# Reading a minibinder's interface with 3-hydroxyanthranilate 3,4-dioxygenase

The surface this binder covers on *Penicillium* 3-hydroxyanthranilate 3,4-dioxygenase has three parts: a proline-rich loop with its neighboring loops, a pocket lined by strands, and a helix near the C-terminus. The binder has 74 residues and three helices.

Target sequence: METPSTSSIPGPIALSSWLAANADSLEPPVNNKCLYSGKDFILMAVGGPNTRNDYHINETEEWFYQIKGDMLLKIVENDTFRDVIIREGETFVVPGNTPHSPRRYGDTIGLVMECTRPPQMIDRIRWYCENQEAHRGIPTIIREESFYCEDIEVQLKQVVNEWIENEDRRRCTACGHIAPPY

Starting binder: SDDEIRDIYDRARDILDQMRKADNSDHSGDSADIEQQLVQQLNKLKVELYLNVPDGSDGDDFHASRQLFYPFLI

Here is the predicted structure of the unmutated complex.
């Protein structure tokens, strides 16, 4: 005699209720909470304010959607800085290997979906010189680090700490400008 | 440490309270400058939180570890 089946598929999430219940996680210092993390993709709710000077380079696509309020996504496309405003109700896809830097404002809520990446896929963090006049607006890299995705949680801490604490790590070798730590 | 993490959350709450008060004071010029300064302080706290979270890479001890580094990426 066999006994039965069980189903473990979670039921639907009422998104507005979930956002209200998790509002604290969508504020600083954390700014995000995962709705789904599975075999194929990760879906996160993300709030603000959160602005940073680093760029992320993901080998796979990232999808953005603004539920409430606007965000600014800075990207580098064809070796040119581009500002992409994603307005409330809009979606946007960042193709793989496109440097991007989110700027999120207070009282905003978005969703981000990205692939669940294999452990050996490469992820990168990059900083550009902010003295654009010295470079005629051409993106000029101060520092870039590459990580296997399996290692990024550990190795990124060291890289971020060195960037913040060591002024020489933030110095543009082309023009001498020193980037802010944040 | 747990005390350092708690302090970071307390400071973030204070900054958010200051931002709310600045918005209620009405006038955009000084309020915008104050808000920018407060956002920079929040960015600093986010980095401090990330640097103070233990390296808990094993299994599910820390979905929060991924949650904490994602603000550098998303």

All structures and binding outcomes here are predictions, with no measured affinities behind them. Each variant is made from the running best and compared with it. Substituted residues are always the binder's, and the partners they touch are the target's.

## Helices 2 and 3 along the target

The first variant is L45F+L51F+L68T+P71H. L45 grazes target P29, L51 rests on K157 and N161, L68 lies against V30, and P71 makes a backbone hydrogen bond to R52. The variant comes out behind in the prediction and is dropped. It has no reliable modelled pose, so no single substitution can be blamed.

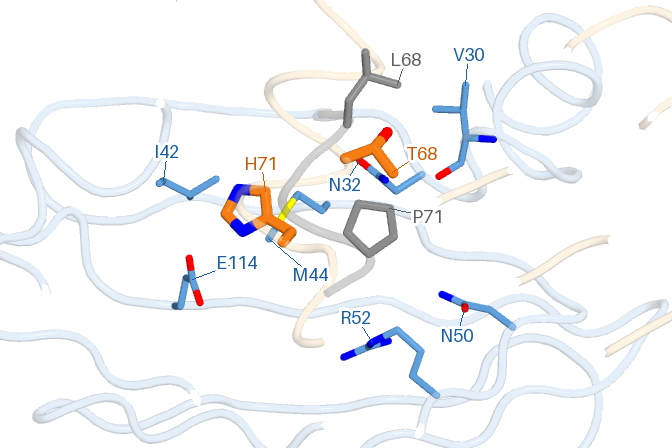
P71H and L68T, laid onto the earlier pose near target V30, N50 and R52, with old side chains gray, new ones orange and target residues blue. Throughout, dashed lines are the polar contacts of just the one model drawn; only those that persist from model to model count as bonds in the text.

R66T replaces an arginine that forms a salt bridge with target E153. Predicted binding is unchanged, and the starting design stays. Threonine only brushes M44, which suggests that the salt bridge is dispensable.

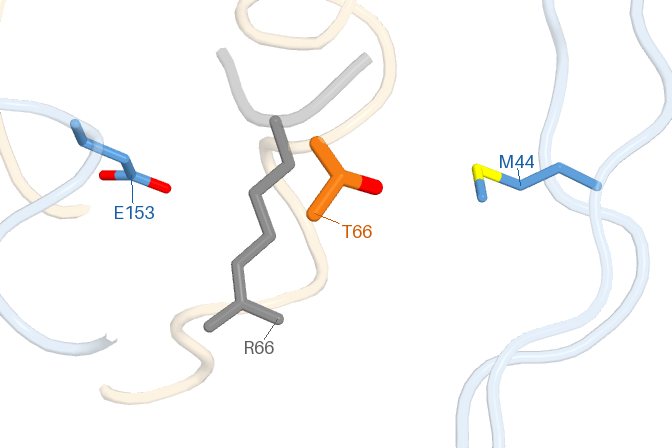
R66T with target M44 and E153.

Next is K46M+V47I+P71Y+I74D. K46 hydrogen-bonds to target N50 but sits near the like-charged R52, and V47 touches I164 and Y182. P71 bonds to R52, while I74 lies on M44 and V46. The set is predicted to be harmless, but is not kept. M46 settles on P28 and P29, I47 adds V160, Y71 hydrogen-bonds to N50, and D74 forms a salt bridge with R104. These gains may be offset by the lost packing of I74 and binder L68.

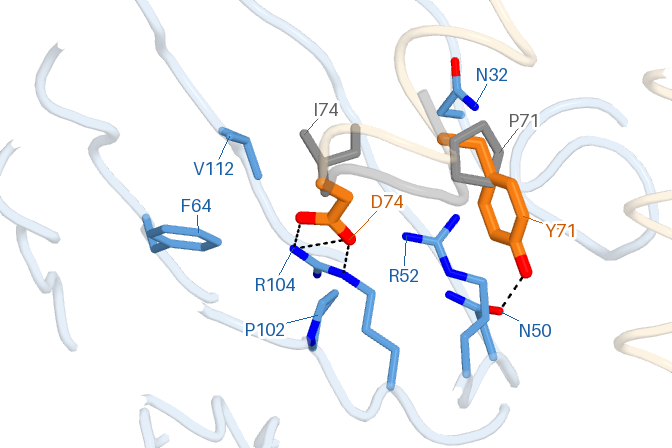
I74D and P71Y near target N50, R52, P102 and R104.

## The proline-rich loop and the target helix

L16Y changes a helix 1 leucine that lies on target E27 and P28. It is predicted to strengthen binding and becomes the running best. Tyrosine keeps those partners and reaches P49, while binder R13 gains a salt bridge to E27 and a hydrogen bond to the P28 backbone. Aromatic rings pack well against proline, and this one probably helps by spanning two target loops.

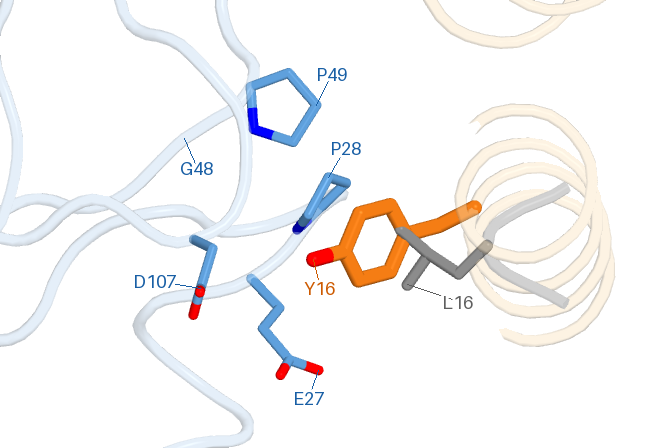
L16Y with target E27, P28 and P49.

In Q40T+D55V+F69L, Q40 has no lasting contact, loop residue D55 forms a salt bridge with target K157, and F69 now leans on R52. Predicted binding is improved, and all three are carried forward. T40 stays clear of the target, V55 packs against E153, V154 and K157, and L69 meets I152 and L156. Nonpolar cover for the target helix may be worth more than an exposed ion pair, though the substitutions are not tested separately.

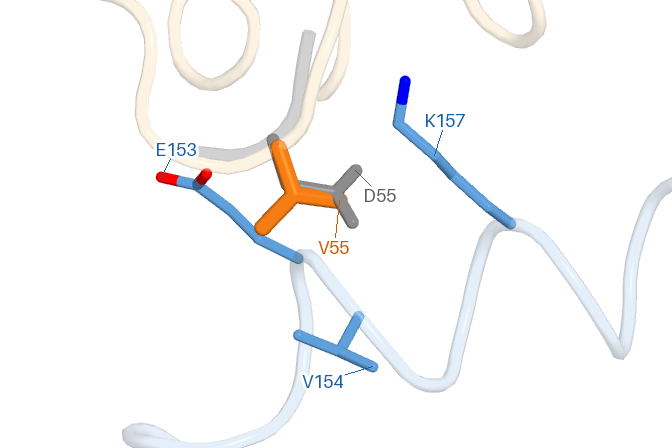
D55V with target E153, V154 and K157.

## The loops and the pocket

M19Y+L45Y+K46Q+I74N follows. M19 grazes target P49, and L45 has no stable partner. K46 lies on P28 and P29 and hydrogen-bonds to N31, N50 and the P49 backbone, while the terminal I74 touches M44 and V112. This variant comes out ahead in the prediction and becomes the running best.

Y19 covers P49 and G106 and hydrogen-bonds to the G106 backbone. Y45 skims P29, Q46 hydrogen-bonds to R52, and N74 keeps the isoleucine's partners. Binder V39 and N43 also gain contacts with target T51. A better grip on these loops and a neutral neighbor for R52 are plausible reasons, but the credit belongs to the set.

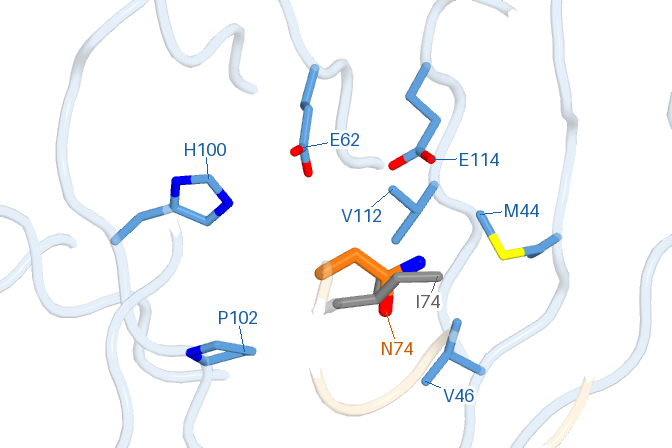
I74N among target M44, V46, H100 and V112.

A64I alters a loop alanine with no steady partner. It is predicted to impair binding and is discarded. Isoleucine finds no partner either, but binder D61 loses its hydrogen bond to target S25 and its salt bridge to K33. The bulkier, branched side chain may disturb the loop that positions D61.

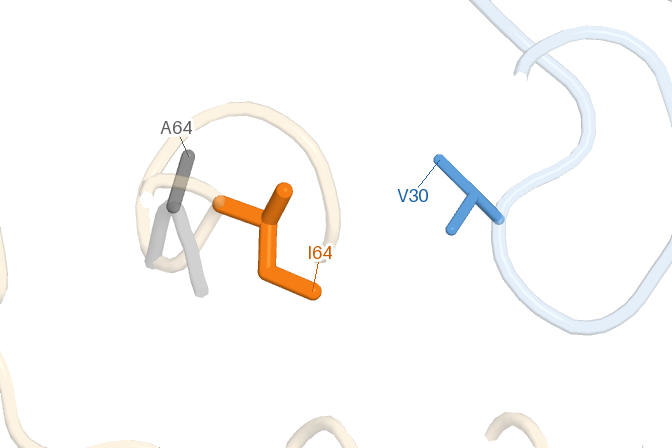
A64I with target V30.

The next variant is Y9I+Q46K+Y50F+Q67N. Y9 rests on target P29, Q46 bonds to R52, and Y50 packs on L156 and K157 while hydrogen-bonding to the K157 backbone. Q67 touches V30 and hydrogen-bonds with N32. Predicted binding is sharply reduced, and none of these is kept.

I9 and N67 hardly reach the target, F50 keeps its packing but loses a hydrogen bond, and K46 puts positive charge back beside R52. Binder R13 also loses its hold on D24, E27 and P28. The large drop probably reflects several losses together.

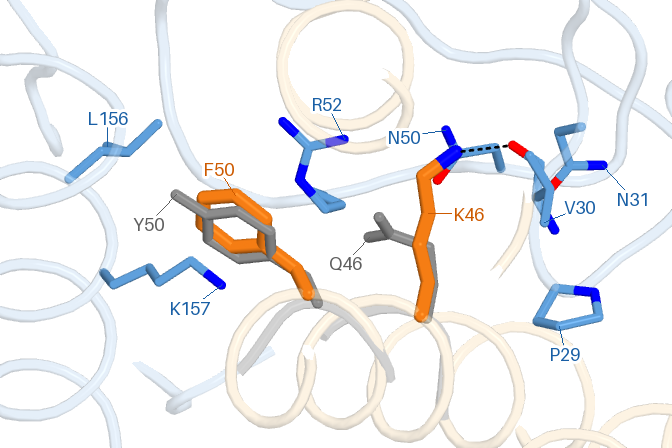
Q46K and Y50F near target N50, R52, L156 and K157.

## The acidic patch and the binder's C-terminal end

In R13E+Y19Q+F72Y, R13 pairs with target D24 and E27, Y19 spans P49 and G106, and F72 sits among R52, L156 and V160. The combination is predicted to weaken binding and is set aside. E13 makes no lasting contact, Q19 loses G106, and Y72 adds D54. Facing an acidic patch with glutamate is a likely cost, though not an isolated one.

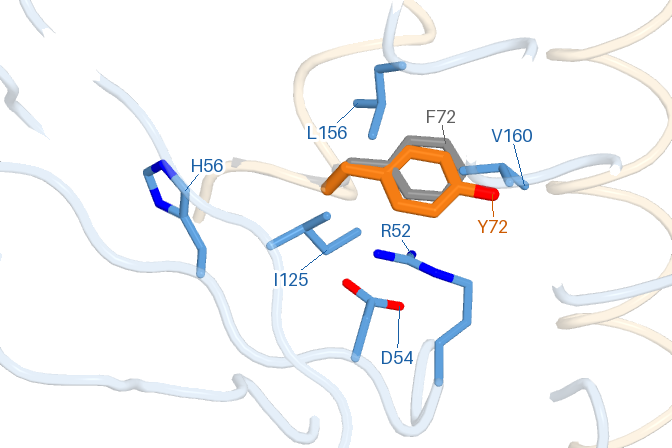
F72Y with target R52, D54, L156 and V160.

L49M+L68A+N74H replaces residues touching target P29, V30, and M44 with V112, respectively. It falls behind in the prediction, so the running best stands. M49 keeps P29 and H74 adds E114, but A68 no longer reaches V30. Binder D61 loses both partners and L69 leaves L156, so the cost may be spread across the interface.

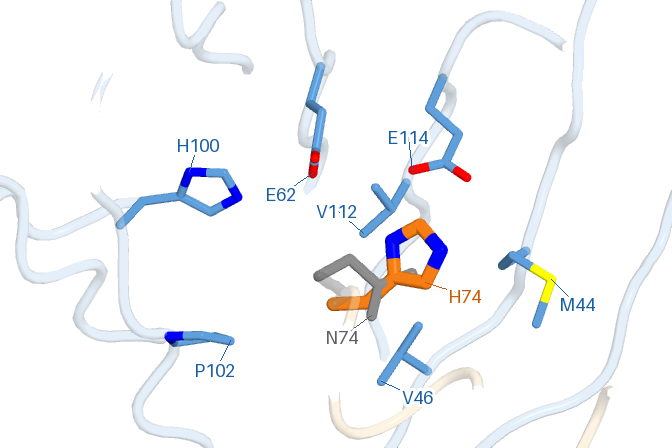
N74H with target M44, V112 and E114.

R13K+S65M+L73A changes the arginine paired with target D24 and E27, a serine grazing E153 and K157, and a leucine whose backbone bonds to H56. It is predicted to be harmful and is not retained. The pose shifts: K13 keeps E27 but loses D24, M65 lies on V30, and A73 only skims the pocket. Binder D61 again loses its partners. The shift makes individual causes hard to separate.

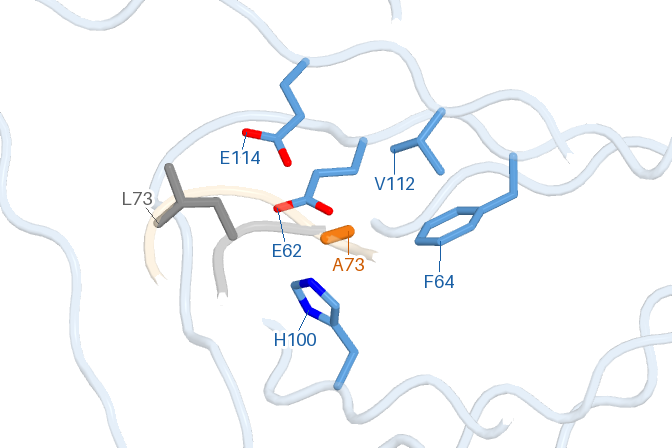
L73A, with the old binder laid onto the new pose, near target E62, F64, H100 and V112.

D61L+F72N+L73Q alters the aspartate holding target S25 and K33, the phenylalanine against R52, L156 and V160, and the leucine bonded to H56. It comes out far behind in the prediction and is dropped. No dependable pose emerges. Removing an ion pair while making adjacent hydrophobic residues polar could plausibly undo the fit.

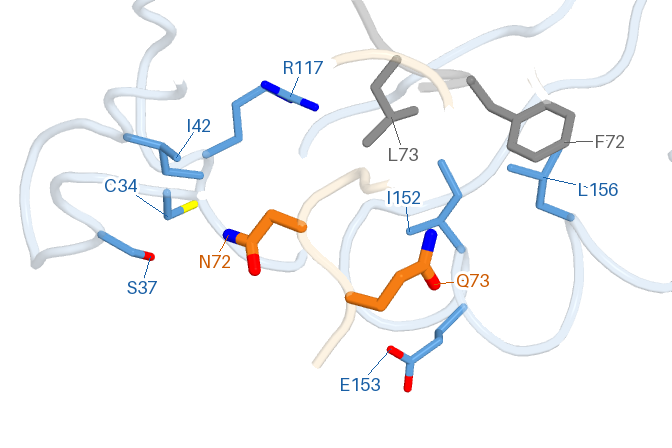
L73Q and F72N, laid onto the earlier pose, near target I42, R117, I152 and L156.

## The target's strands and helix

In L51V+V53M+D61E+Y70R, L51 covers target K157, V160 and N161, and the V53 backbone bonds to K157. D61 holds S25 and K33, while Y70 lies on C34, I42 and M44. Predicted binding is reduced, and the running best stays. V51 barely reaches its partners, M53 keeps the backbone bond, and E61 loses contact despite having the same charge. R70 pairs with E114 but sits near the positive R117 and gives up C34 and I42, probably a poor trade.

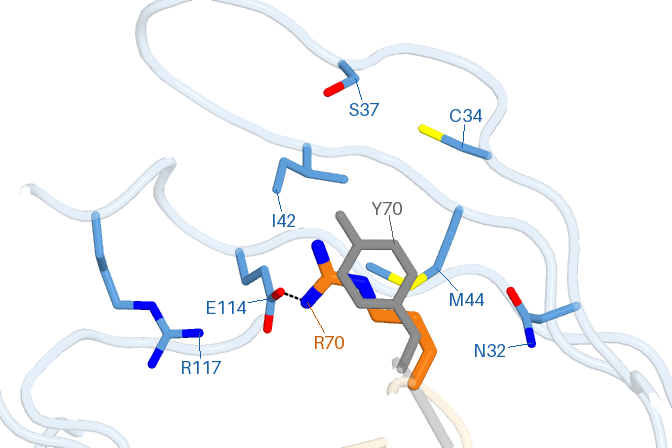
Y70R among target C34, I42, M44, E114 and R117.

V53F+S65R+Q67N changes the valine bonded to target K157, the serine near E153, and the glutamine against V30 and N32. This set is predicted to impair binding and is left out. F53 keeps the backbone bond and R65 pairs with E153, but the shorter N67 loses V30 and its bond to the N32 backbone. Binder D61 also detaches, and these losses may outweigh the new salt bridge.

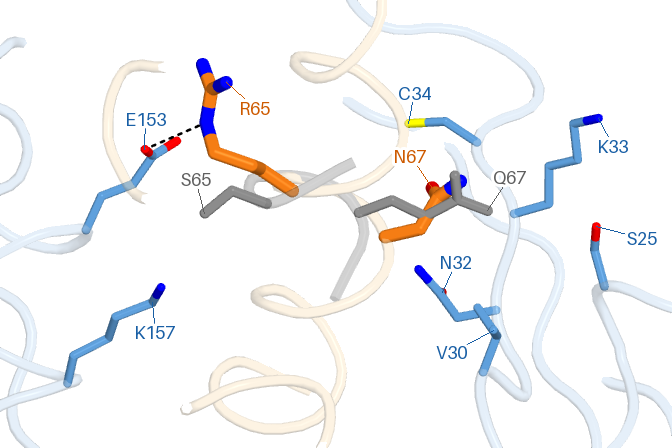
Q67N and S65R near target V30, N32 and E153.

## Around target T51 and R52

N43S shortens a residue that hydrogen-bonds to both the backbone and side chain of target T51 and leans on R52. Predicted binding is essentially unchanged, and asparagine stays. Serine keeps only the bond to the T51 backbone, suggesting that the other contacts add little.

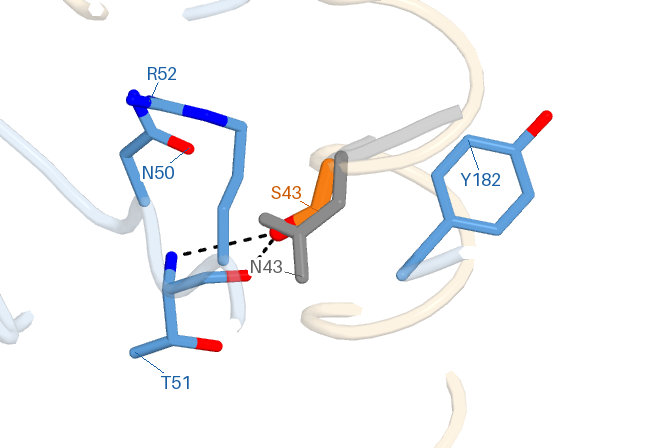
N43S with target T51 and R52.

In R13K+K44M+P71A+F72Q, R13 pairs with target D24 and E27, and K44 rests on Y182. P71 bonds to R52, and F72 covers R52, L156 and V160. The variant is predicted to weaken binding and is not adopted. K13 again loses D24, M44 of the binder keeps Y182, A71 adds a backbone bond to N50, and Q72 makes only a backbone bond to R52. Lost hydrophobic packing and the missing salt bridge are likely contributors.

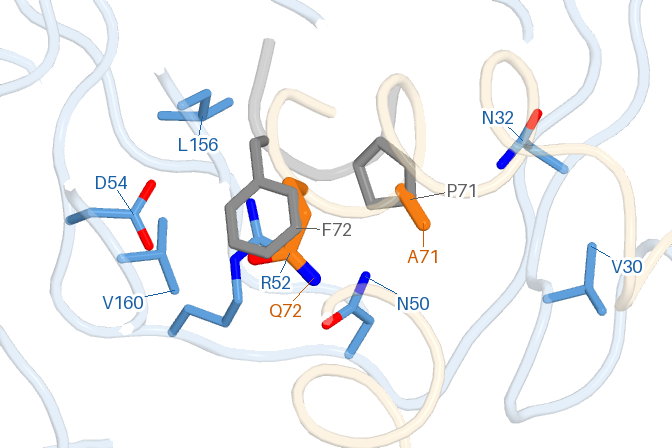
F72Q and P71A near target N50, R52, L156 and V160.

## What this target wants from a binder

The best design overall carries L16Y+M19Y+Q40T+L45Y+K46Q+D55V+F69L+I74N. It comes out far ahead of the start in the prediction, with a confidently modelled interface.

Final binder: SDDEIRDIYDRARDIYDQYRKADNSDHSGDSADIEQQLVTQLNKYQVELYLNVPVGSDGDDFHASRQLLYPFLN

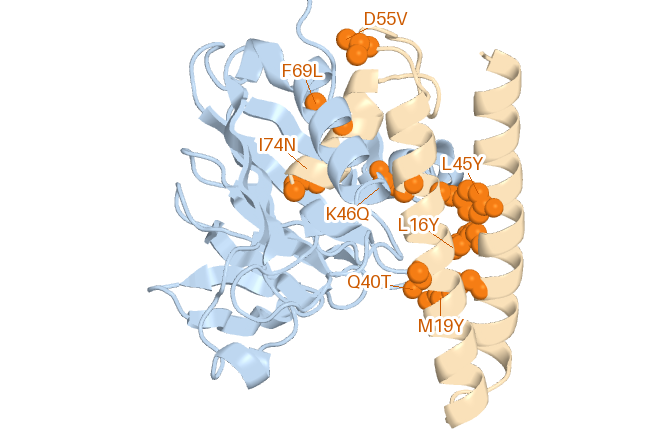
The final complex, with the target pale blue, the binder pale orange and side chains that differ from the start as orange spheres.

On helix 1, the predictions favor tyrosines at binder positions 16 and 19 over target P28, P49 and G106, and arginine at 13 facing D24 and E27. Only Y16 shows its benefit in isolation, so most other preferences are inferred from combinations.

Along the target helix, they favor hydrophobic cover from binder Y50, L51, V55, L69 and F72. Binder Y70 suits the nonpolar strand surface at C34, I42 and M44. The favored polar contacts are binder Q46 to target R52, Q67 to N32, and D61 to S25 and K33. Binder positions 43 and 66 appear more tolerant.

The predictions argue against isoleucine at binder position 64 and, less directly, against like charges facing target D24, E27, R52 or R117. They also disfavor combinations that shorten Q67 or L68, or replace F72 with a smaller polar residue. A new salt bridge does not appear to make up for losing established packing and hydrogen bonds.